# A minibinder against an exonuclease domain-containing protein

The target is an exonuclease domain-containing protein.

Target sequence: MNRFAVIDTETTWGDAVMSVGIVIADAVTFELIDKRYYILMPFKDHGGMYTDALYANGIKPDLECSREQAMADLTDFLSNHGATAMFAYNAAFDCRHLPELNHLDWYDIMKVAAYRQHNSSIPDCADCYGTGRLKRGYGVESIYRMLSKERQYCELHNALTDAIDELMIMKLLDHEIDKYTLARI

Starting binder sequence: RKYLGMPESEMTDEQKEVYDDFMDELSDKLSSAAPQGIAITELDNISIRNIIEDYEELMEKLN

All structures and changes in binding described here come from computation, not measurement.

## Around the target's Arg96, Trp13 and Tyr129

Computationally, the binder carrying D54R binds favorably compared with the starting design. Asp54, on the binder's second helix, lies against the target's Arg96, and Arg54 does too, despite bringing like charges together. Arginines can stack their flat guanidinium groups, which may help, but the contacts do not clearly explain the gain. This design becomes the running best.

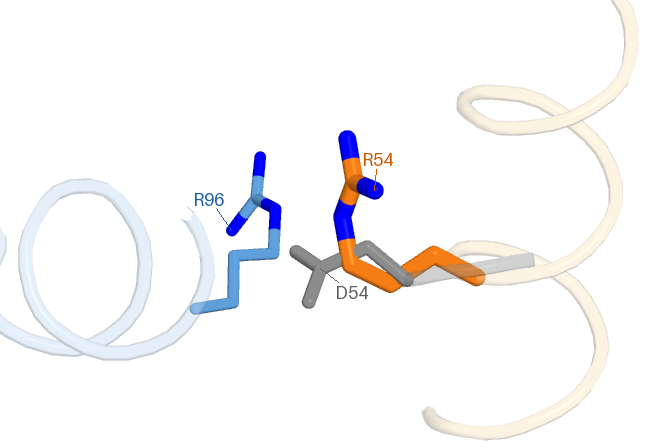
D54R beside the target's Arg96, with the old side chain gray, the new one orange and target residues blue. These views use one predicted model apiece and draw its polar contacts as dashes; a bond that most other predictions lack is treated as absent in the text.

With K29G in place, the binder appears to underperform the running best by a wide margin, and its placement becomes uncertain. Lys29, on the binder's first helix, hydrogen-bonds to the backbone of the target's Thr12, rests on its Trp13 and forms a salt bridge with its Asp15. Glycine offers none of this and may also loosen the helix.

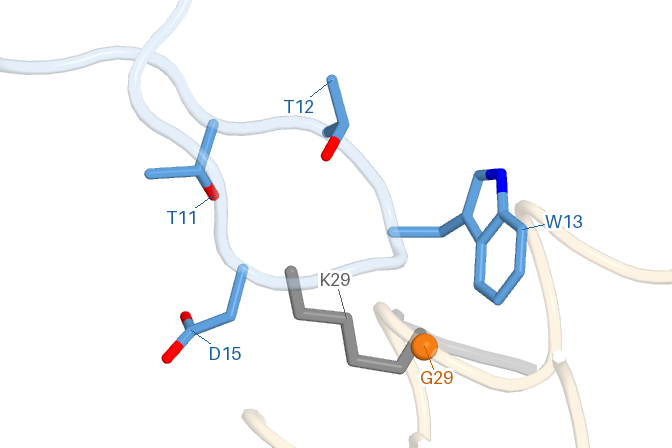
K29G with the target's Thr11, Thr12, Trp13 and Asp15.

For the D20A+L43W variant, the predicted result is a loss relative to the running best. On the first helix, Ala20 gives up the hydrogen bond from Asp20 to the target's Tyr129 and only grazes that region. On the second, Trp43 keeps leucine's contact with the target's Trp13 and adds Gly14. The missing bond is a plausible cause, though the two effects cannot be separated.

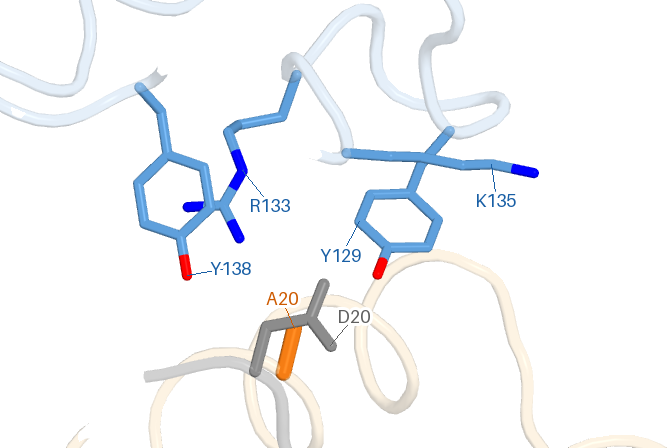
D20A with the target's Tyr129, Arg133, Lys135 and Tyr138.

The K16I+K29R change is predicted to hurt binding severely, leaving no reliable model of the complex. The binder's Lys16 ordinarily lies against the target's Tyr129. Isoleucine is shorter and branched, while arginine keeps the charge of the binder's Lys29 on a broader tip that may fit poorly. Either could be responsible.

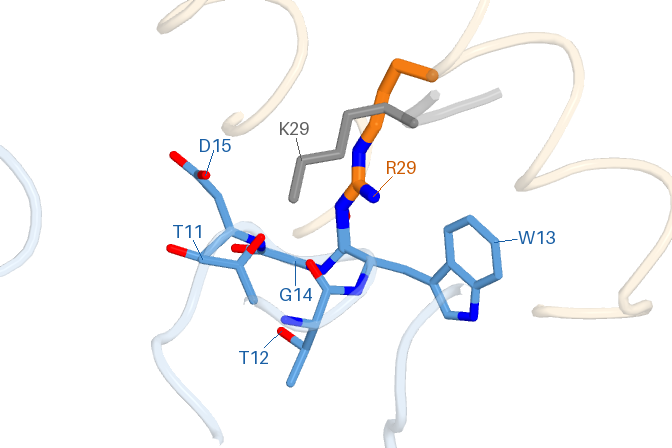
K29R with the target's Thr11, Thr12, Trp13, Gly14 and Asp15.

## The glutamates of the first helix

Computationally, the binder carrying E17Q+S32M binds unfavorably compared with the running best. Its Gln17 preserves glutamate's hydrogen bonds to the target's Tyr115 and Thr131 but packs less against them, and it has no charge to complement the target's nearby Arg133. Farther along the helix, Met32 touches the target's Met49, whereas serine touched Trp13. Lost charge is one possible explanation.

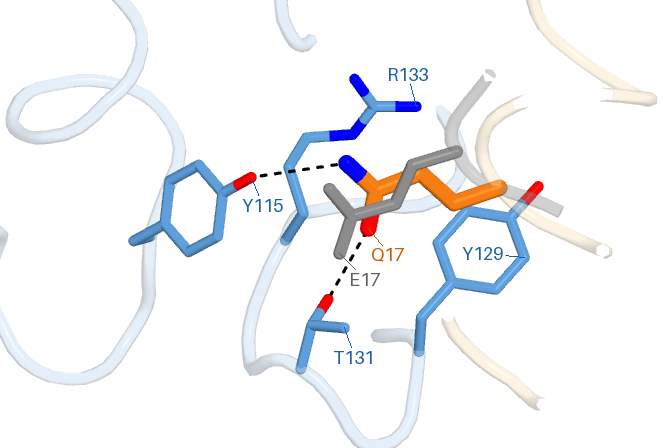
E17Q with the target's Tyr115, Tyr129, Thr131 and Arg133.

With E25D+R54K in place, the binder appears to fall far short of the running best, and no dependable pose emerges. Both positions face the target's Arg96, with which the binder's Glu25 forms a salt bridge. The charges are conserved, so aspartate's shorter reach or the loss of the binder's guanidinium group may be what matters.

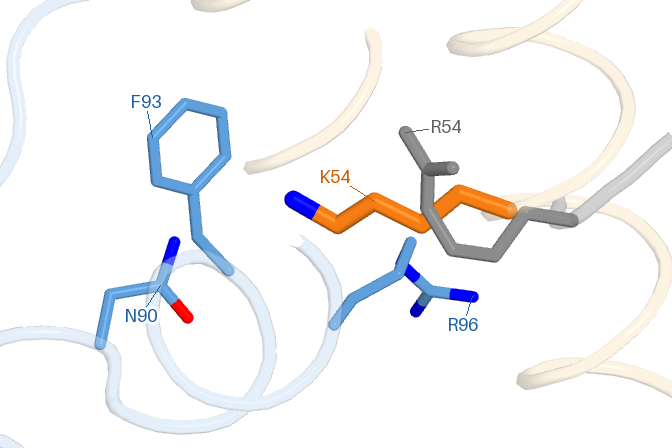
R54K with the target's Asn90, Phe93 and Arg96.

## Position 43 on the second helix

The L43V variant shows predicted parity with the running best. The binder's Leu43 leans on the target's Trp13, while the smaller valine makes no persistent contact. That packing apparently contributes little.

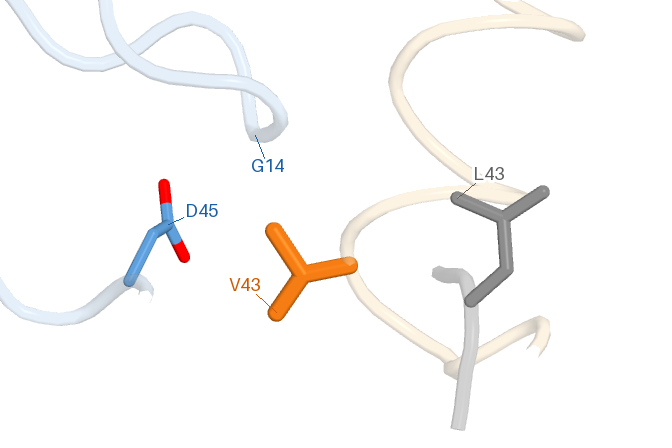
L43V with the target's Gly14 and Asp45, the old binder superimposed on the new pose.

The L43I change is likewise predicted to be about neutral for binding. Isoleucine has leucine's volume but branches nearer the backbone, and it too loses touch with the target's Trp13. The running best keeps Leu43.

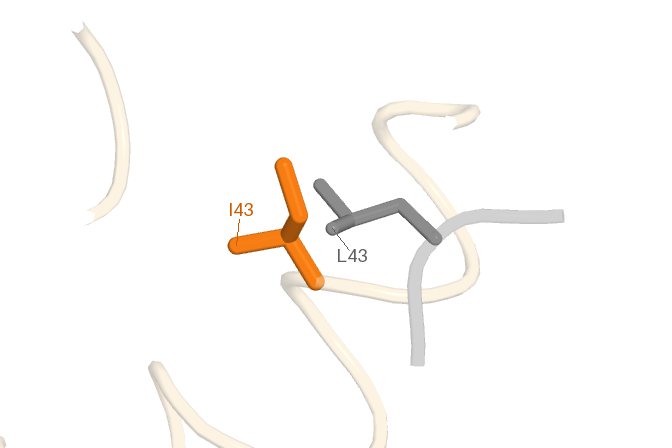
L43I, with the old binder superimposed on the new pose and no target residue near enough to draw.

## The ends of the first helix and sites on the second

Computationally, the binder carrying E17R binds far less favorably than the running best and has no trustworthy placement. Its original Glu17 sits among the target's Tyr115, Tyr129, Thr131 and Arg133. Arginine probably suits this site poorly because it replaces a hydrogen-bond acceptor with a longer donor and brings positive charge toward the target's Arg133.

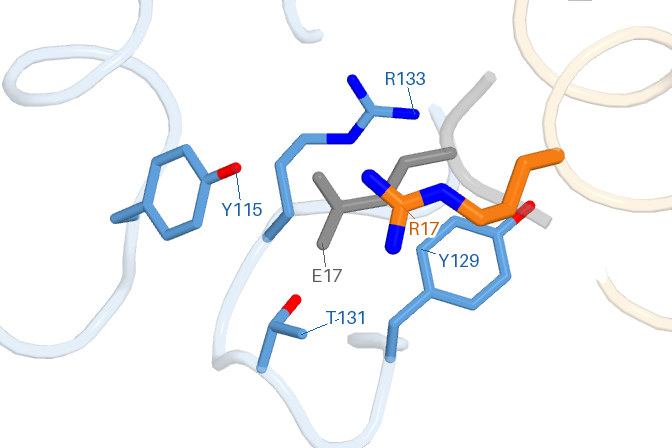
E17R with the target's Tyr115, Tyr129, Thr131 and Arg133.

With D13F+Q36Y in place, the binder appears to underperform the running best greatly, and its pose is in doubt. At opposite ends of the first helix, Asp13 and Gln36 hydrogen-bond to the target's backbone at Gly130 and His46, respectively. Aromatic rings may disrupt these bonds or crowd the surface, but neither substitution is examined alone.

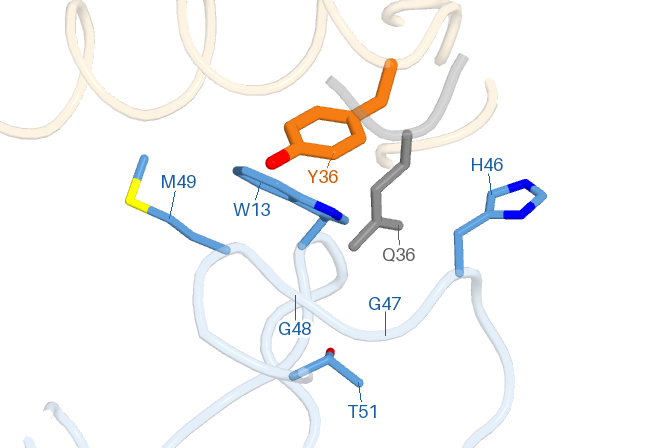
Q36Y with the target's Trp13, His46, Gly47, Gly48, Met49 and Thr51.

For the E17Q+E42A variant, the computed result is a large loss relative to the running best, without a credible bound arrangement. Both designs containing Gln17 thus fare worse, consistent with a preference for glutamate. Glu42, on the binder's second helix, has no lasting target contact, so the contacts do not explain why this loss is larger.

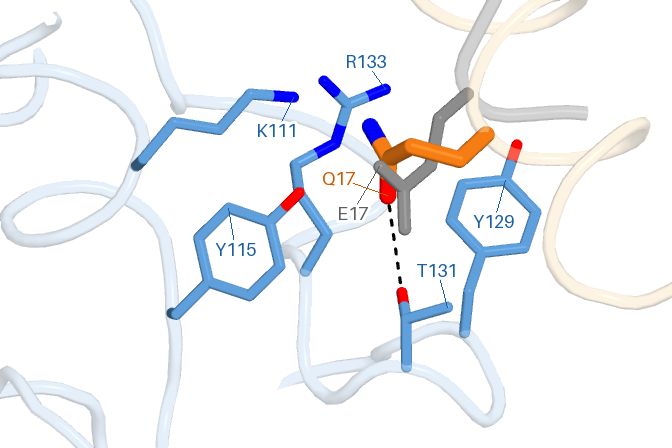
E17Q with the target's Lys111, Tyr115, Tyr129, Thr131 and Arg133.

The E14R+K16F change is expected to hurt binding sharply, and the complex cannot be modelled with confidence. In the running best, the binder's Glu14 touches the target's Thr131 and its Lys16 touches Tyr129. A charge reversal near a basic patch of the target, or a rigid ring replacing a flexible chain, could account for the loss.

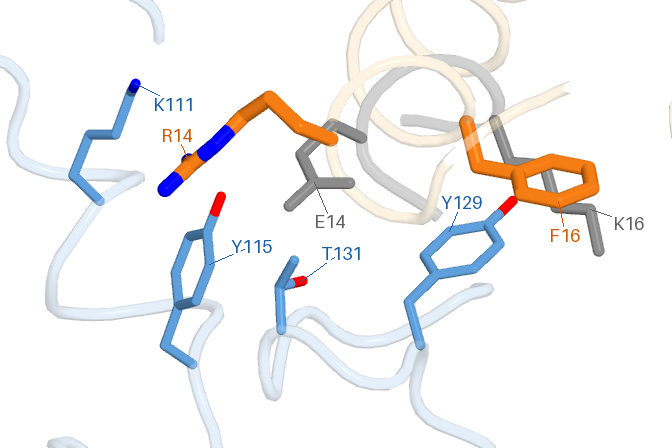
E14R+K16F with the target's Lys111, Tyr115, Tyr129 and Thr131.

Computationally, the binder carrying L43M+R54K compares unfavorably with the running best. Its Met43 leaves the target's Trp13, while its Lys54 still packs against the target's Arg96. Since valine and isoleucine shed the same Trp13 contact at little cost, lysine is the likelier cause, though this remains an inference.

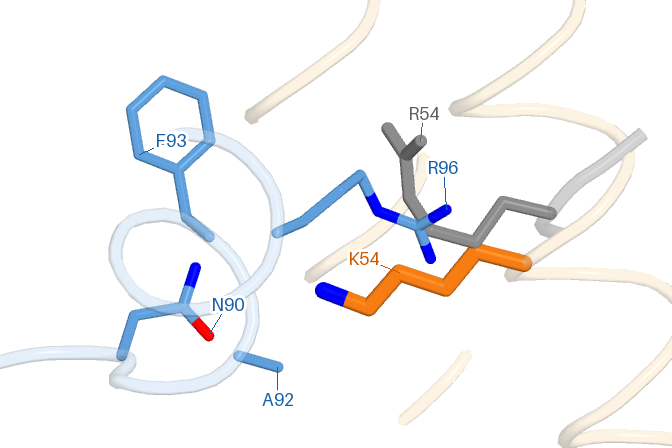
R54K with the target's Asn90, Ala92, Phe93 and Arg96.

With D13E+E14A in place, the binder appears to match the running best. Its Glu13 retains the hydrogen bond to the backbone of the target's Gly130 while leaving Tyr129, and its Ala14 only brushes the target's Thr131. The binder's Glu17 trades some packing for a salt bridge with the target's Arg133. These shifts may cancel, and the pair is not carried forward.

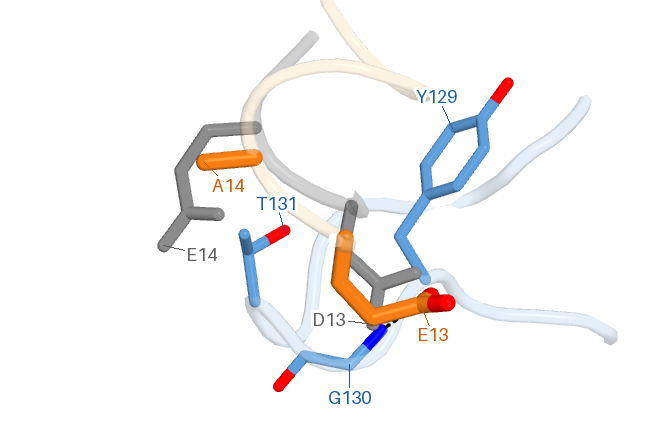
D13E+E14A with the target's Tyr129, Gly130 and Thr131.

## The surfaces near the target's Met49 and Met110

For the S32Y+I46E variant, the predicted result is a gain over the running best. The binder's Ser32 touches only the target's Trp13, whereas Tyr32 also spreads over His46, Gly48 and Met49 and hydrogen-bonds to the His46 backbone. Binder position 46, on the second helix, makes no regular contact before or after. The ring and hydroxyl of tyrosine offer the readiest explanation, although it is not tested alone. Both substitutions enter the running best.

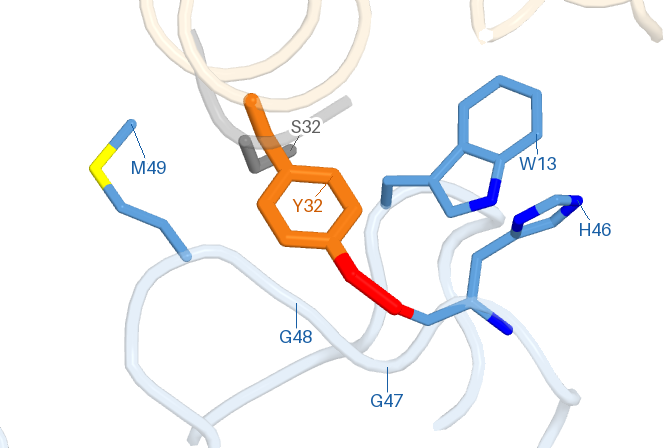
S32Y with the target's Trp13, His46, Gly47, Gly48 and Met49.

The D21L+S47A change is predicted to help binding. On the first helix, Leu21 exchanges aspartate's salt bridge with the target's Arg133 for packing against Met110 and Tyr138, whose nonpolar surfaces suit leucine. The binder's Asp20 takes over the bridge, probably offsetting that sacrifice. On the second helix, Ala47 stays against the target's Gly14 but lacks serine's hydrogen bond to Asp15. The pair shares the credit and is carried forward.

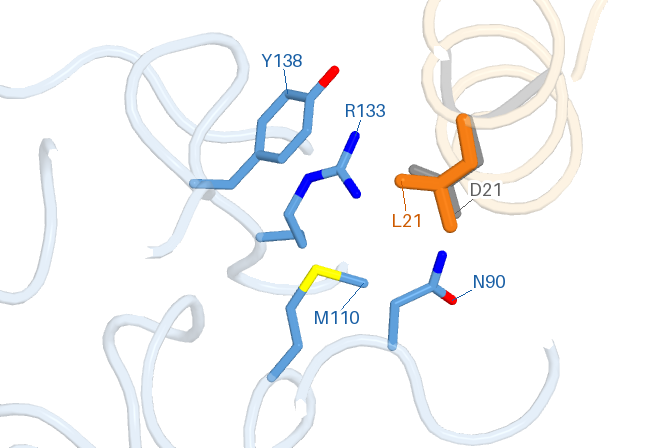
D21L with the target's Asn90, Met110, Arg133 and Tyr138.

## Beside the target's Tyr129

Computationally, the binder carrying D20S+I38A binds less well than the running best. Its Ser20 hydrogen-bonds to the target's Arg133, and through backbone to Tyr138, but loses the salt bridge and the bond to Tyr129. Position 38, in the binder's loop, has no stable target contact either way. As with Ala20, removing the carboxylate is the plausible cause.

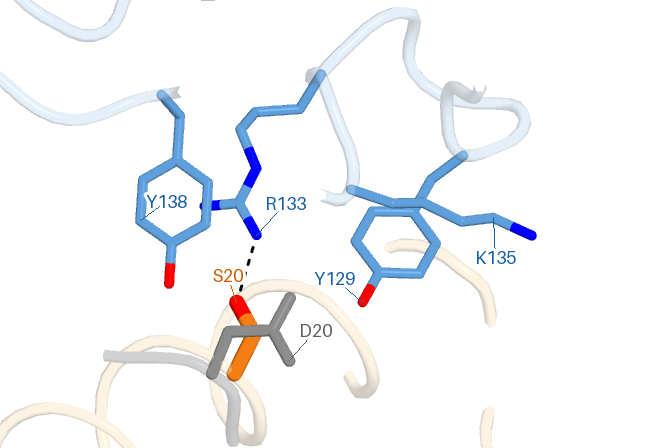
D20S with the target's Tyr129, Arg133, Lys135 and Tyr138.

With K16E in place, the binder appears to underperform the running best. Glutamate packs against the target's Tyr129 just as lysine does, so the contacts leave the loss unexplained. Lysine's charge may favor the aromatic ring or balance the binder's neighboring acidic residues.

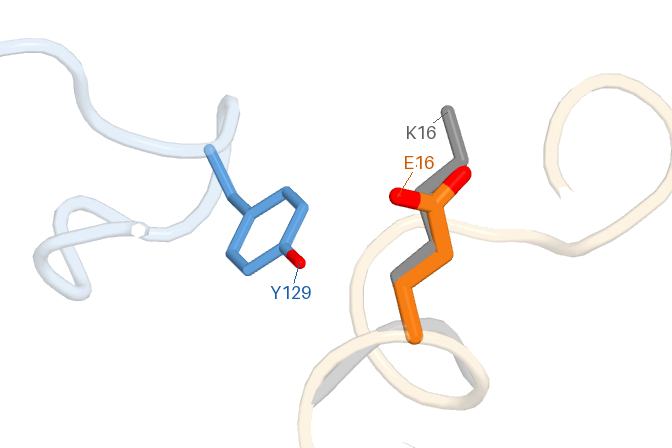
K16E with the target's Tyr129.

## What the target asks of a binder

The best design overall combines D21L+S32Y+I46E+S47A+D54R. It is predicted to bind far better than the starting design, with a confidently modelled interface.

Final binder sequence: RKYLGMPESEMTDEQKEVYDLFMDELSDKLSYAAPQGIAITELDNEAIRNIIERYEELMEKLN

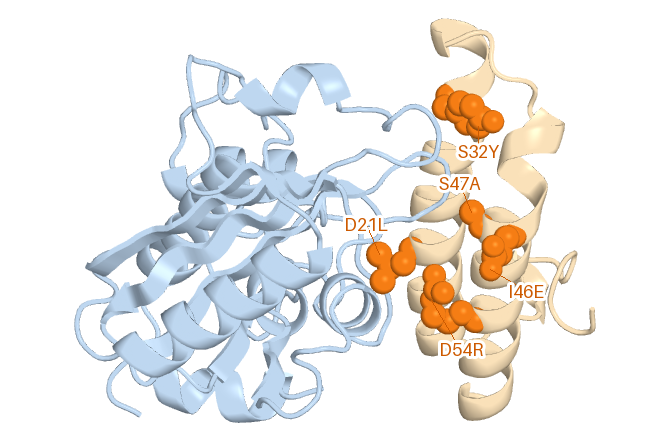
The final complex, with the target pale blue, the binder pale orange and side chains that differ from the start as orange spheres.

The predictions favor a first helix that keeps its polar anchors: Glu17 for the target's Tyr115 and Thr131, Asp20 for its Tyr129 and Arg133, Glu25 for its Arg96, and Lys29 for its Thr11, Thr12 and Asp15. They also favor lysine at binder position 16, an acidic residue at 13, and arginine at 54 beside the target's Arg96.

Added packing looks useful from the binder's Leu21, against the target's Met110 and Tyr138, and from its Tyr32, whose contact with the target's Trp13 persists in the final model. These arrive with Ala47 and Glu46, respectively, so their individual worth is uncertain. Binder position 43 accepts leucine, valine or isoleucine.

The predictions most clearly disfavor glycine at binder position 29 and charge reversal at 17 or, less severely, 16. Paired substitutions also caution against neutralizing positions 17 or 20, placing aromatic rings at 13, 16 or 36, and assuming that a residue of the same charge will serve at 25, 29 or 54.